The target is a putative Fis-like DNA-binding protein from Gammaproteobacteria. Its site consists of two helical stretches and the loop between them, and the binder is a nanobody. Nothing here comes from measurement: all structures and binding effects are predicted.

Target sequence: MKKKRKISNLNNNSLSRAIKEETMSYINKMNGEGVDNLYSLFVNETEKTLISTVLGYHKGNVTKTASYLGINRGTLIKRIKEYDIS

Starting nanobody: QVQLQESGGGLVQAGGSLRLSCAASGRTDSIYLVAWFRQTPGKEREFVAAISWSSGTTLYADSVKGRLTISRGNAKNTVSLQMNVLKPDDTAVYYCAADVSLSSPGYEYWGQGTQVTVSS

Co-folded model of the target and the binder:
Amino acid sequence: MKKKRKISNLNNNSLSRAIKEETMSYINKMNGEGVDNLYSLFVNETEKTLISTVLGYHKGNVTKTASYLGINRGTLIKRIKEYDIS
Amino acid sequence: QVQLQESGGGLVQAGGSLRLSCAASGRTDSIYLVAWFRQTPGKEREFVAAISWSSGTTLYADSVKGRLTISRGNAKNTVSLQMNVLKPDDTAVYYCAADVSLSSPGYEYWGQGTQVTVSS
Repeated sequence: MKKKRKISNLNNNSLSRAIKEETMSYINKMNGEGVDNLYSLFVNETEKTLISTVLGYHKGNVTKTASYLGINRGTLIKRIKEYDIS
Repeated sequence: QVQLQESGGGLVQAGGSLRLSCAASGRTDSIYLVAWFRQTPGKEREFVAAISWSSGTTLYADSVKGRLTISRGNAKNTVSLQMNVLKPDDTAVYYCAADVSLSSPGYEYWGQGTQVTVSS
């Protein structure tokens, strides 16, 4: 095991590593250009996936999904519409 | 396999507009990200804009923001690049590229390009 892991790993859980890897993948896709809106690109994809996954777990039950996520039901309905989640 | 075909290029006067289109066929359900690149002779390809296939979120290179707009096209499985207030510096071959995996470096699928020429 390389010593780099100790220095870089204050947030070395599997989620943090996945986020880091995918963030770098997005950056590499921009081919070194200065770009806007990387925040929204990443966050919107993450939020859509999170909501879709938990909604699927609750078999489409919006009320249970909102409670499980800890967000207002109205907010959840708005996001489902915005992301066109079935 | 994904196939990409660009169209809409041509000759236009400075200040004019063009709309480029990229039609995707094949395994289009596997597409994750679609981008436009451009290239002038003797230079490397330059990122222009991208759109998430999943969320529709767009992002732009700083050099083109405000003048170019990427969107999903009216036709199924198409992406458009609306180009306004064109400048001679926008002269290039424009390529559409598709990514089917964020973990891969670069883009797996490319179109053959469409020439945009902006005369002063």

Residues are numbered sequentially along each chain, not by an antibody scheme. Every swap is in the binder, and each variant is made from and compared with the working design, the best so far.

## Variant 1

What happens with S52L, L59F and S104W?

Prediction: The variant binds far worse, with no reliable pose. In the starting design, CDR2's Ser52 hydrogen-bonds to target Glu45, Leu59 nestles among target Met30, Leu41 and the loop, and CDR3's Ser104 makes a backbone hydrogen bond with target Lys29. All the replacements are bulkier, so crowding is plausible.

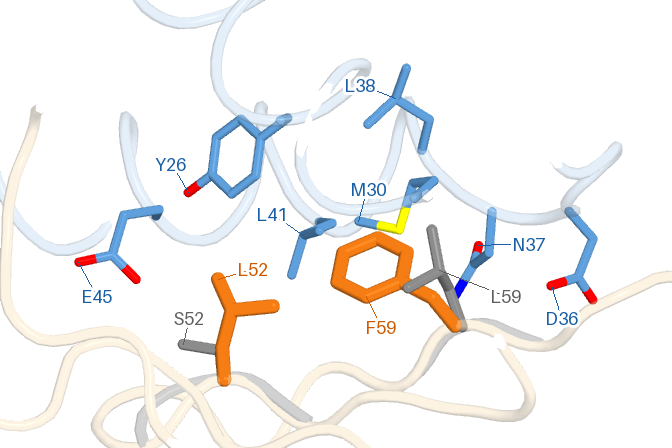
L59F and S52L overlaid on the earlier pose near target Met30, Leu41 and Glu45, with old side chains gray, new ones orange and target residues blue. Only one of the repeated predictions is pictured each time, with dashes for its possible hydrogen bonds; the text goes by what most predictions agree on, which may be fewer bonds.

## Variant 2

How do G106T and Y107F fare in CDR3?

Prediction: Binding is essentially unchanged. Thr106 loses glycine's backbone hydrogen bond with target Lys29. Phe107 still lies against that lysine but lacks the hydroxyl that bonded to its backbone. A new bond from binder Ser104 to target Ser25 may compensate.

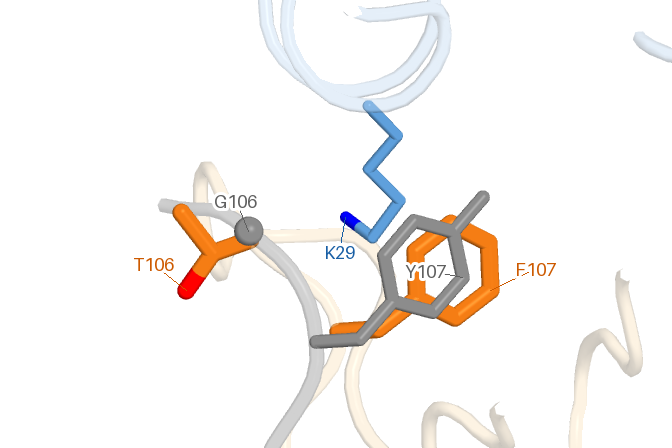
Y107F and G106T beside target Lys29.

## Variant 3

What do D29S and L102R do?

Prediction: Affinity stays about level. Binder position 29, in CDR1, has no lasting contact either way. In CDR3, Arg102 gives up leucine's packing on target Tyr26 and forms a salt bridge with target Glu45, apparently an even trade.

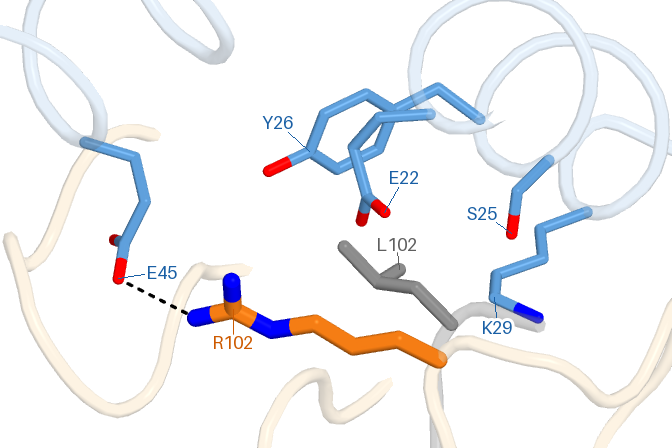
L102R with target Glu22, Tyr26 and Glu45.

## Variant 4

What follows from L102I with G106N?

Prediction: The effect is neutral. Ile102 preserves leucine's packing on target Glu22 and Tyr26 and adds a backbone hydrogen bond with target Lys29, while Asn106 loses glycine's bond to that residue. The working design is still the starting one.

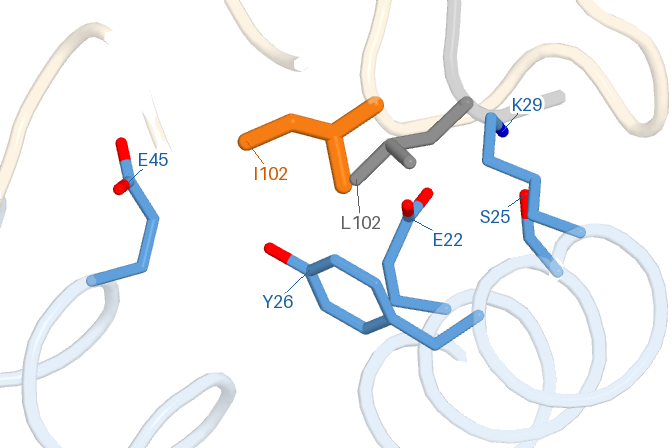
L102I near target Glu22, Tyr26 and Lys29.

## Variant 5

What is the effect of S52R and L59T?

Prediction: It is strongly negative, and the complex cannot be modelled with confidence. Arginine could pair with target Glu45 but may be too long for serine's place. Threonine brings a hydroxyl to where leucine met the target's nonpolar Met30, Val35 and Leu41. Either could be responsible.

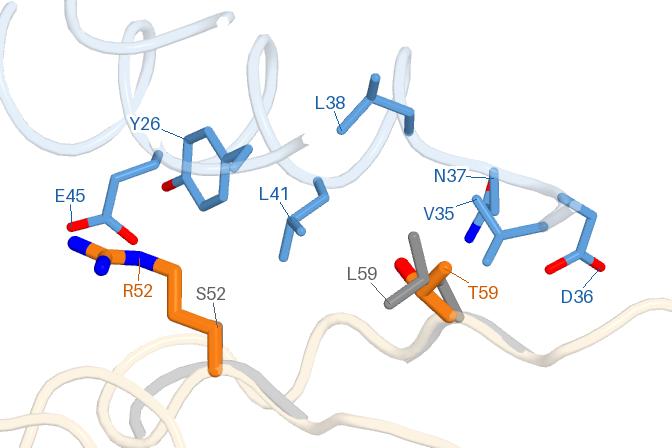
L59T and S52R overlaid on the earlier pose near target Val35, Leu41 and Glu45.

## Variant 6

How does the binder respond to Y32F, L59V and S101Q?

Prediction: It binds better, and this becomes the working design. In CDR1, Phe32 loses tyrosine's hydrogen bond to target Tyr26 but still rests against Tyr26 and Glu45. Val59 keeps the target's Met30, Val35 and Leu41 while withdrawing from Asp36, Asn37 and Leu38. CDR3's Gln101, like serine, only grazes target Lys29. A compact nonpolar residue may suit position 59, though no swap is tested alone.

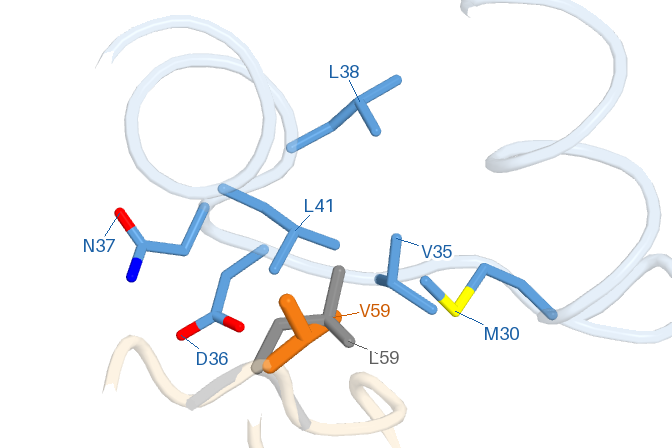
L59V among target Met30, Val35 and Leu41.

## Variant 7

What comes of D99N and P105D in CDR3?

Prediction: Affinity decreases. Asn99 touches target Lys29 but, being neutral, cannot keep aspartate's salt bridge. Asp105 hydrogen-bonds to target Asn28, where proline only brushed Lys29. The lost charge pair probably outweighs the new bond.

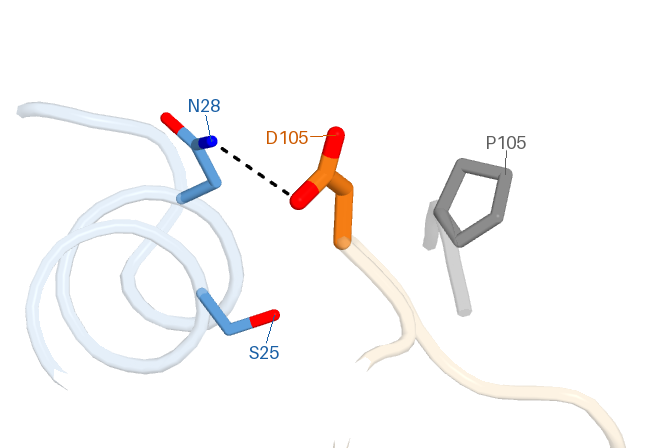
P105D beside target Ser25 and Asn28.

## Variant 8

What happens with S54G, T58N and G106D?

Prediction: Binding is severely impaired. In CDR2, Gly54 loses serine's side-chain hydrogen bonds to target Glu45 and Lys48. Asn58 and Asp106 keep their backbone bonds with target Asn37 and Lys29, respectively. Binder Phe37 and Phe47, in the framework, also lose packing on the target loop. The missing hydroxyl may contribute, but the cause is not isolated.

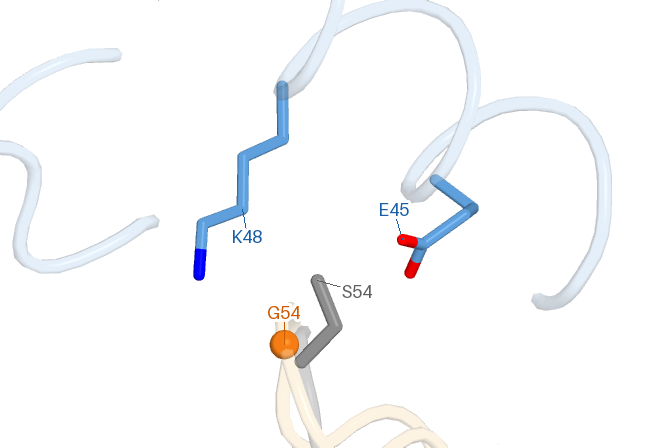
S54G with target Glu45 and Lys48.

## Variant 9

How do V59Y and L102I fare together?

Prediction: Affinity decreases sharply, and no dependable pose emerges. Val59 sat against target Met30, Val35 and Leu41, and Leu102 along the helix from target Glu22 to Lys29. Since L102I was tolerated in variant 4, suspicion falls on Tyr59, whose ring may be too large for the patch.

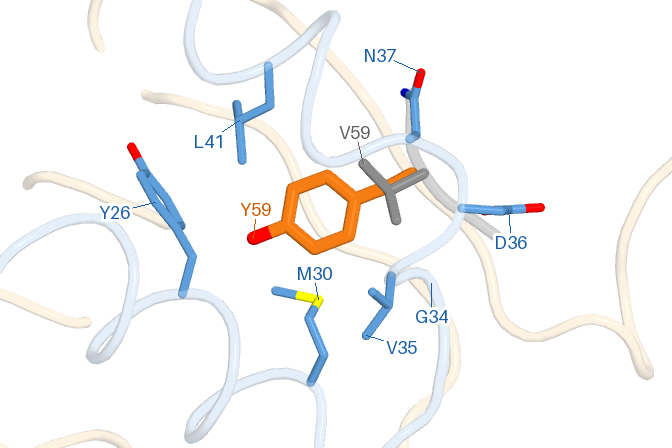
V59Y near target Met30, Val35 and Leu41.

## Variant 10

What do F32M and Q101D do?

Prediction: The variant binds worse. Met32 makes no persistent contact, whereas phenylalanine packed on target Tyr26 and Glu45. Asp101 remains at the fringe of target Lys29, with no salt bridge. Losing the ring's packing without a substitute contact is a likely cost.

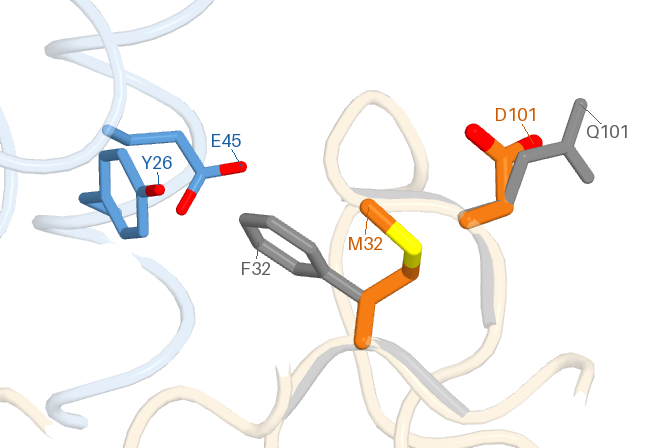
F32M and Q101D, shown with target Tyr26 and Glu45.

## Variant 11

What is the effect of S55T and P105L?

Prediction: It is positive, and both swaps enter the working design. In CDR2, Ser55 packed only on target Tyr83, while Thr55 also reaches the target's Asn44, Glu45 and Lys48. Leu105 is as peripheral as proline was, just skimming target Asn28. Threonine's extra methyl plausibly fills space against the helix, although CDR3 contacts shift too.

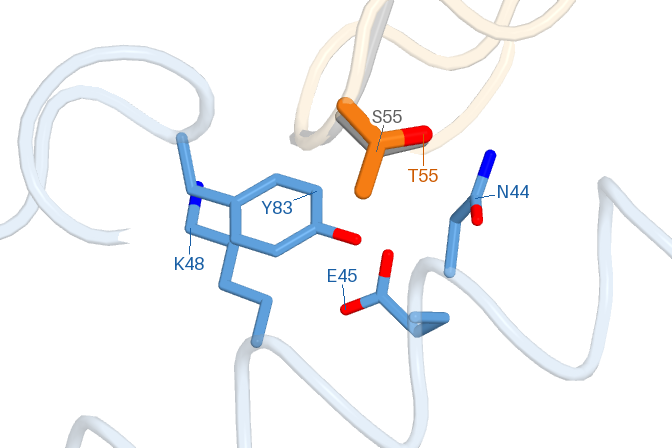
S55T with target Asn44, Glu45, Lys48 and Tyr83.

## Variant 12

What follows from S54Y, T57G and L102F?

Prediction: Binding is much worse, with no trustworthy pose. The swaps remove Ser54's hydroxyl from target Glu45 and Lys48, strip away the Thr57 side chain that met target Ser40, Leu41 and Asn44, and enlarge residue 102 beside target Tyr26. Lost contacts and crowding are both possible causes.

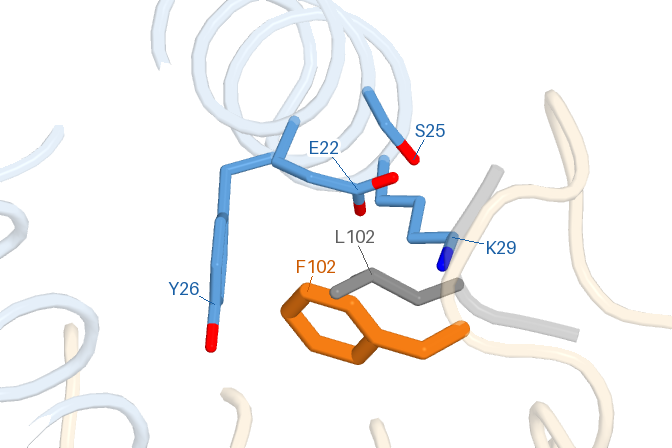
L102F near target Glu22, Ser25, Tyr26 and Lys29.

## Variant 13

How does the binder respond to S54L and T58V?

Prediction: These swaps impair binding. Leu54 lies against target Glu45 and Lys48 but cannot make serine's side-chain hydrogen bonds. Val58 retains the backbone bond with target Asn37, while binder Phe32 loses its packing. The charged target pair seems to prefer a small polar partner at 54.

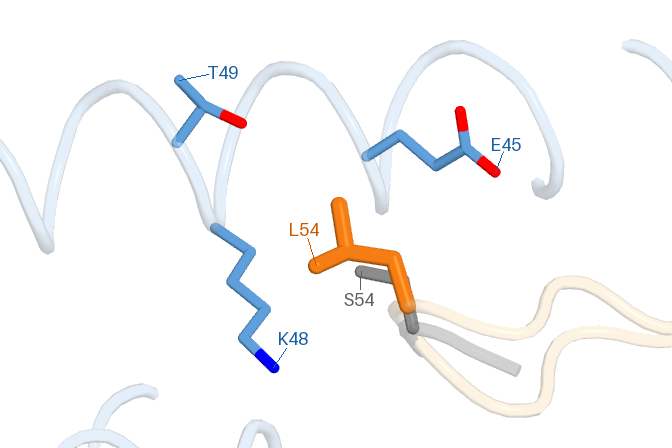
S54L beside target Glu45, Lys48 and Thr49.

## Variant 14

What comes of F32Y with L105D?

Prediction: There is no appreciable change in affinity. Tyr32 keeps the ring's packing and restores the hydrogen bond to target Tyr26. Asp105 bonds to target Asn28, but binder Ser104 loses a bond to target Lys29. The added polar contacts may only offset that loss and the cost of shedding water.

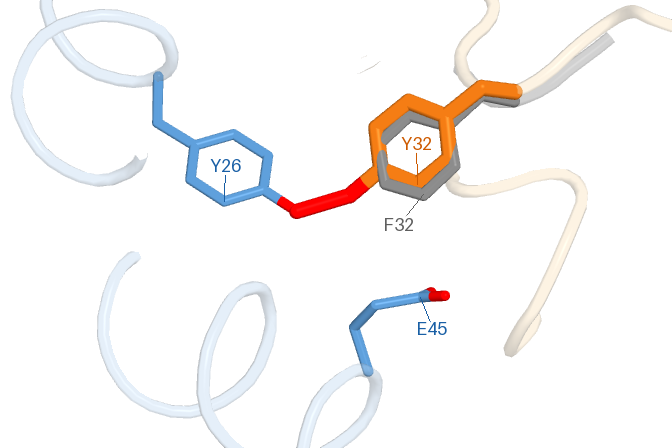
F32Y with target Tyr26 and Glu45.

## Variant 15

What happens with S104T and Y107F?

Prediction: The variant binds about as well, and the working design stands. Thr104 reproduces serine's hydrogen bonds with target Ser25 and Lys29. Phe107 again gives up the bond to the Lys29 backbone while keeping its packing, suggesting that the ring matters more than the hydroxyl.

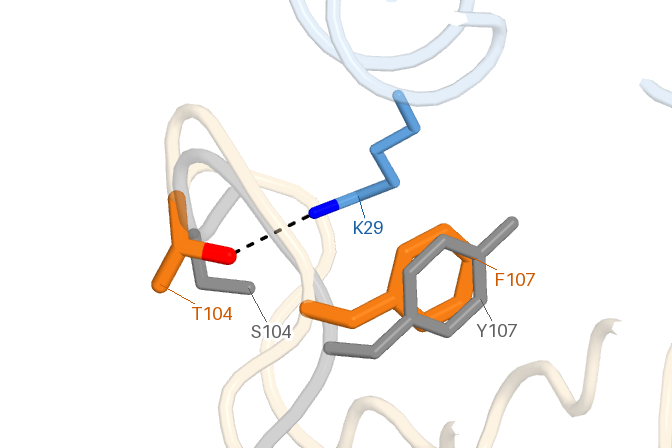
S104T and Y107F around target Lys29.

## Variant 16

What do F32K and E108D do?

Prediction: Affinity increases, and both swaps are carried forward. Lys32 leaves target Glu45, keeps packing on target Tyr26 and forms a salt bridge with target Glu22. Its hydrocarbon stem can lie on the ring while its charged tip reaches the acid. CDR3's residue 108 has no stable contact before or after, so lysine is the likelier contributor, although nearby CDR3 bonds also rearrange.

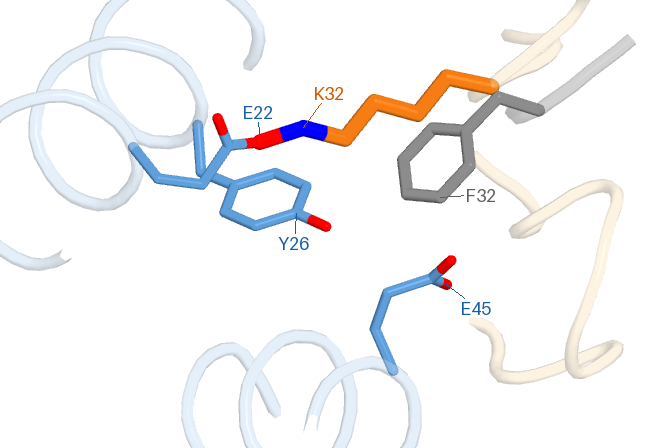
F32K with target Glu22, Tyr26 and Glu45.

## Variant 17

How do K32Y and T55S fare?

Prediction: The effect is strongly negative. Tyr32 hydrogen-bonds to target Tyr26 and packs on Tyr26 and Glu45, but the salt bridge to target Glu22 is gone. Ser55 scarcely reaches the helix where threonine met target Asn44, Glu45 and Lys48. This supports the value of Lys32 and Thr55 without separating their shares.

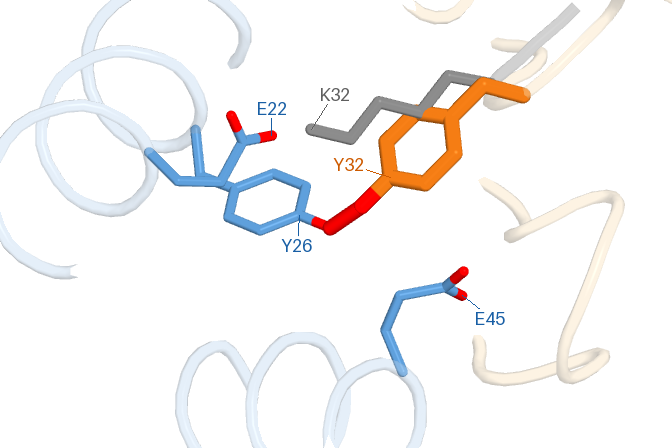
K32Y near target Glu22, Tyr26 and Glu45.

## Variant 18

What follows from T55N and Y107R?

Prediction: Binding is far worse. Asn55 trades threonine's broad packing for a hydrogen bond to target Glu45. Arg107 loses tyrosine's hold on target Lys29, perhaps through repulsion between like charges. A new salt bridge from binder Asp108 to that lysine does not appear to make up for the losses.

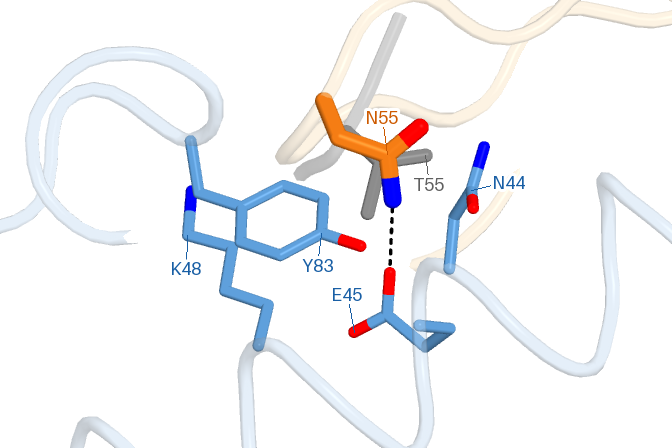
T55N with target Asn44, Glu45 and Lys48.

## Variant 19

What is the effect of V59L, L105P and Y107F?

Prediction: Affinity decreases. Leu59 extends beyond valine's contacts to target Asp36 and Leu38, Pro105 stays marginal, and Phe107 keeps its packing on target Lys29 without the hydrogen bond. Meanwhile, binder Lys32 loses both target Glu22 and Tyr26. Y107F was tolerated earlier, so the other swaps may be shifting the binder, but the contacts do not settle this.

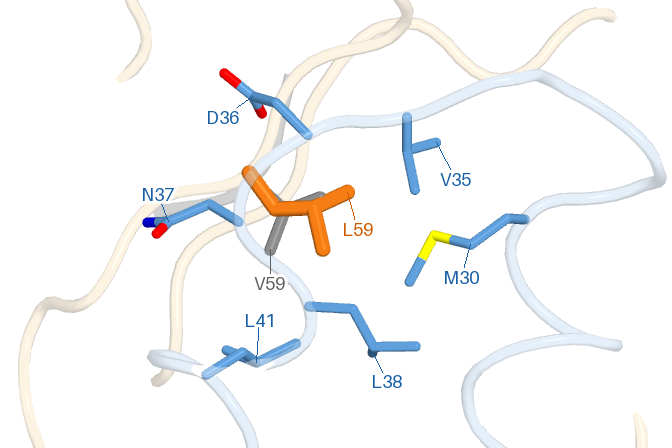
V59L among target Met30, Val35, Asp36, Leu38 and Leu41.

## The resulting design

The best design is variant 16, which differs from the start by Y32K, S55T, L59V, S101Q, P105L and E108D. It is predicted to bind far better than the starting nanobody, with moderate confidence in the modelled interface.

Final sequence: QVQLQESGGGLVQAGGSLRLSCAASGRTDSIKLVAWFRQTPGKEREFVAAISWSTGTTVYADSVKGRLTISRGNAKNTVSLQMNVLKPDDTAVYYCAADVQLSSLGYDYWGQGTQVTVSS

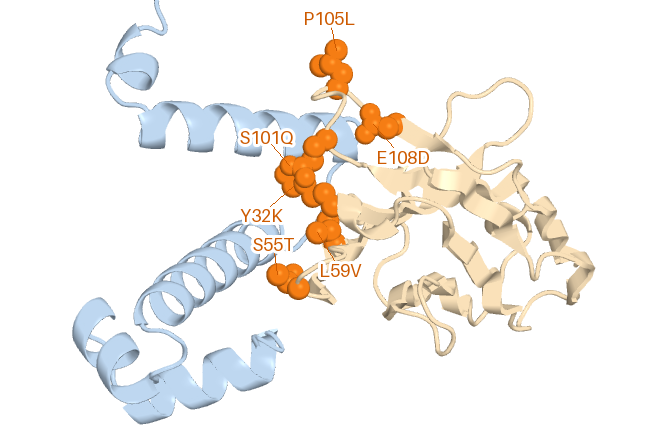
The whole final complex, with the target pale blue, the binder pale orange and side chains that differ from the start as orange spheres.

## What this target wants

In CDR2, the predictions favor compact side chains: valine at 59 against target Met30, Val35 and Leu41, threonine at 55 against target Asn44, Glu45 and Lys48, and serines at 52 and 54 to hydrogen-bond with target Glu45. Binder Thr57 adds packing and a bond to target Asn44.

In CDR1, they favor lysine at 32, spanning target Tyr26 and Glu22. In CDR3, they favor aspartate at 99 and an aromatic ring at 107, both engaging target Lys29. Framework residues, never varied, hold the loop: binder Phe37 and Phe47 pack against it, Tyr60 and Asp62 pair with its backbone, and Lys65 forms a salt bridge with target Asp36.

Positions 102, 104 and 106 tolerate some substitutions without predicted gain. The models argue against bulk at 52 or 54, glycine at 54, aromatic or polar residues at 59, methionine at 32, serine or asparagine at 55, a neutral residue at 99 and a positive one at 107. Because the swaps come in groups, each of these preferences remains an inference.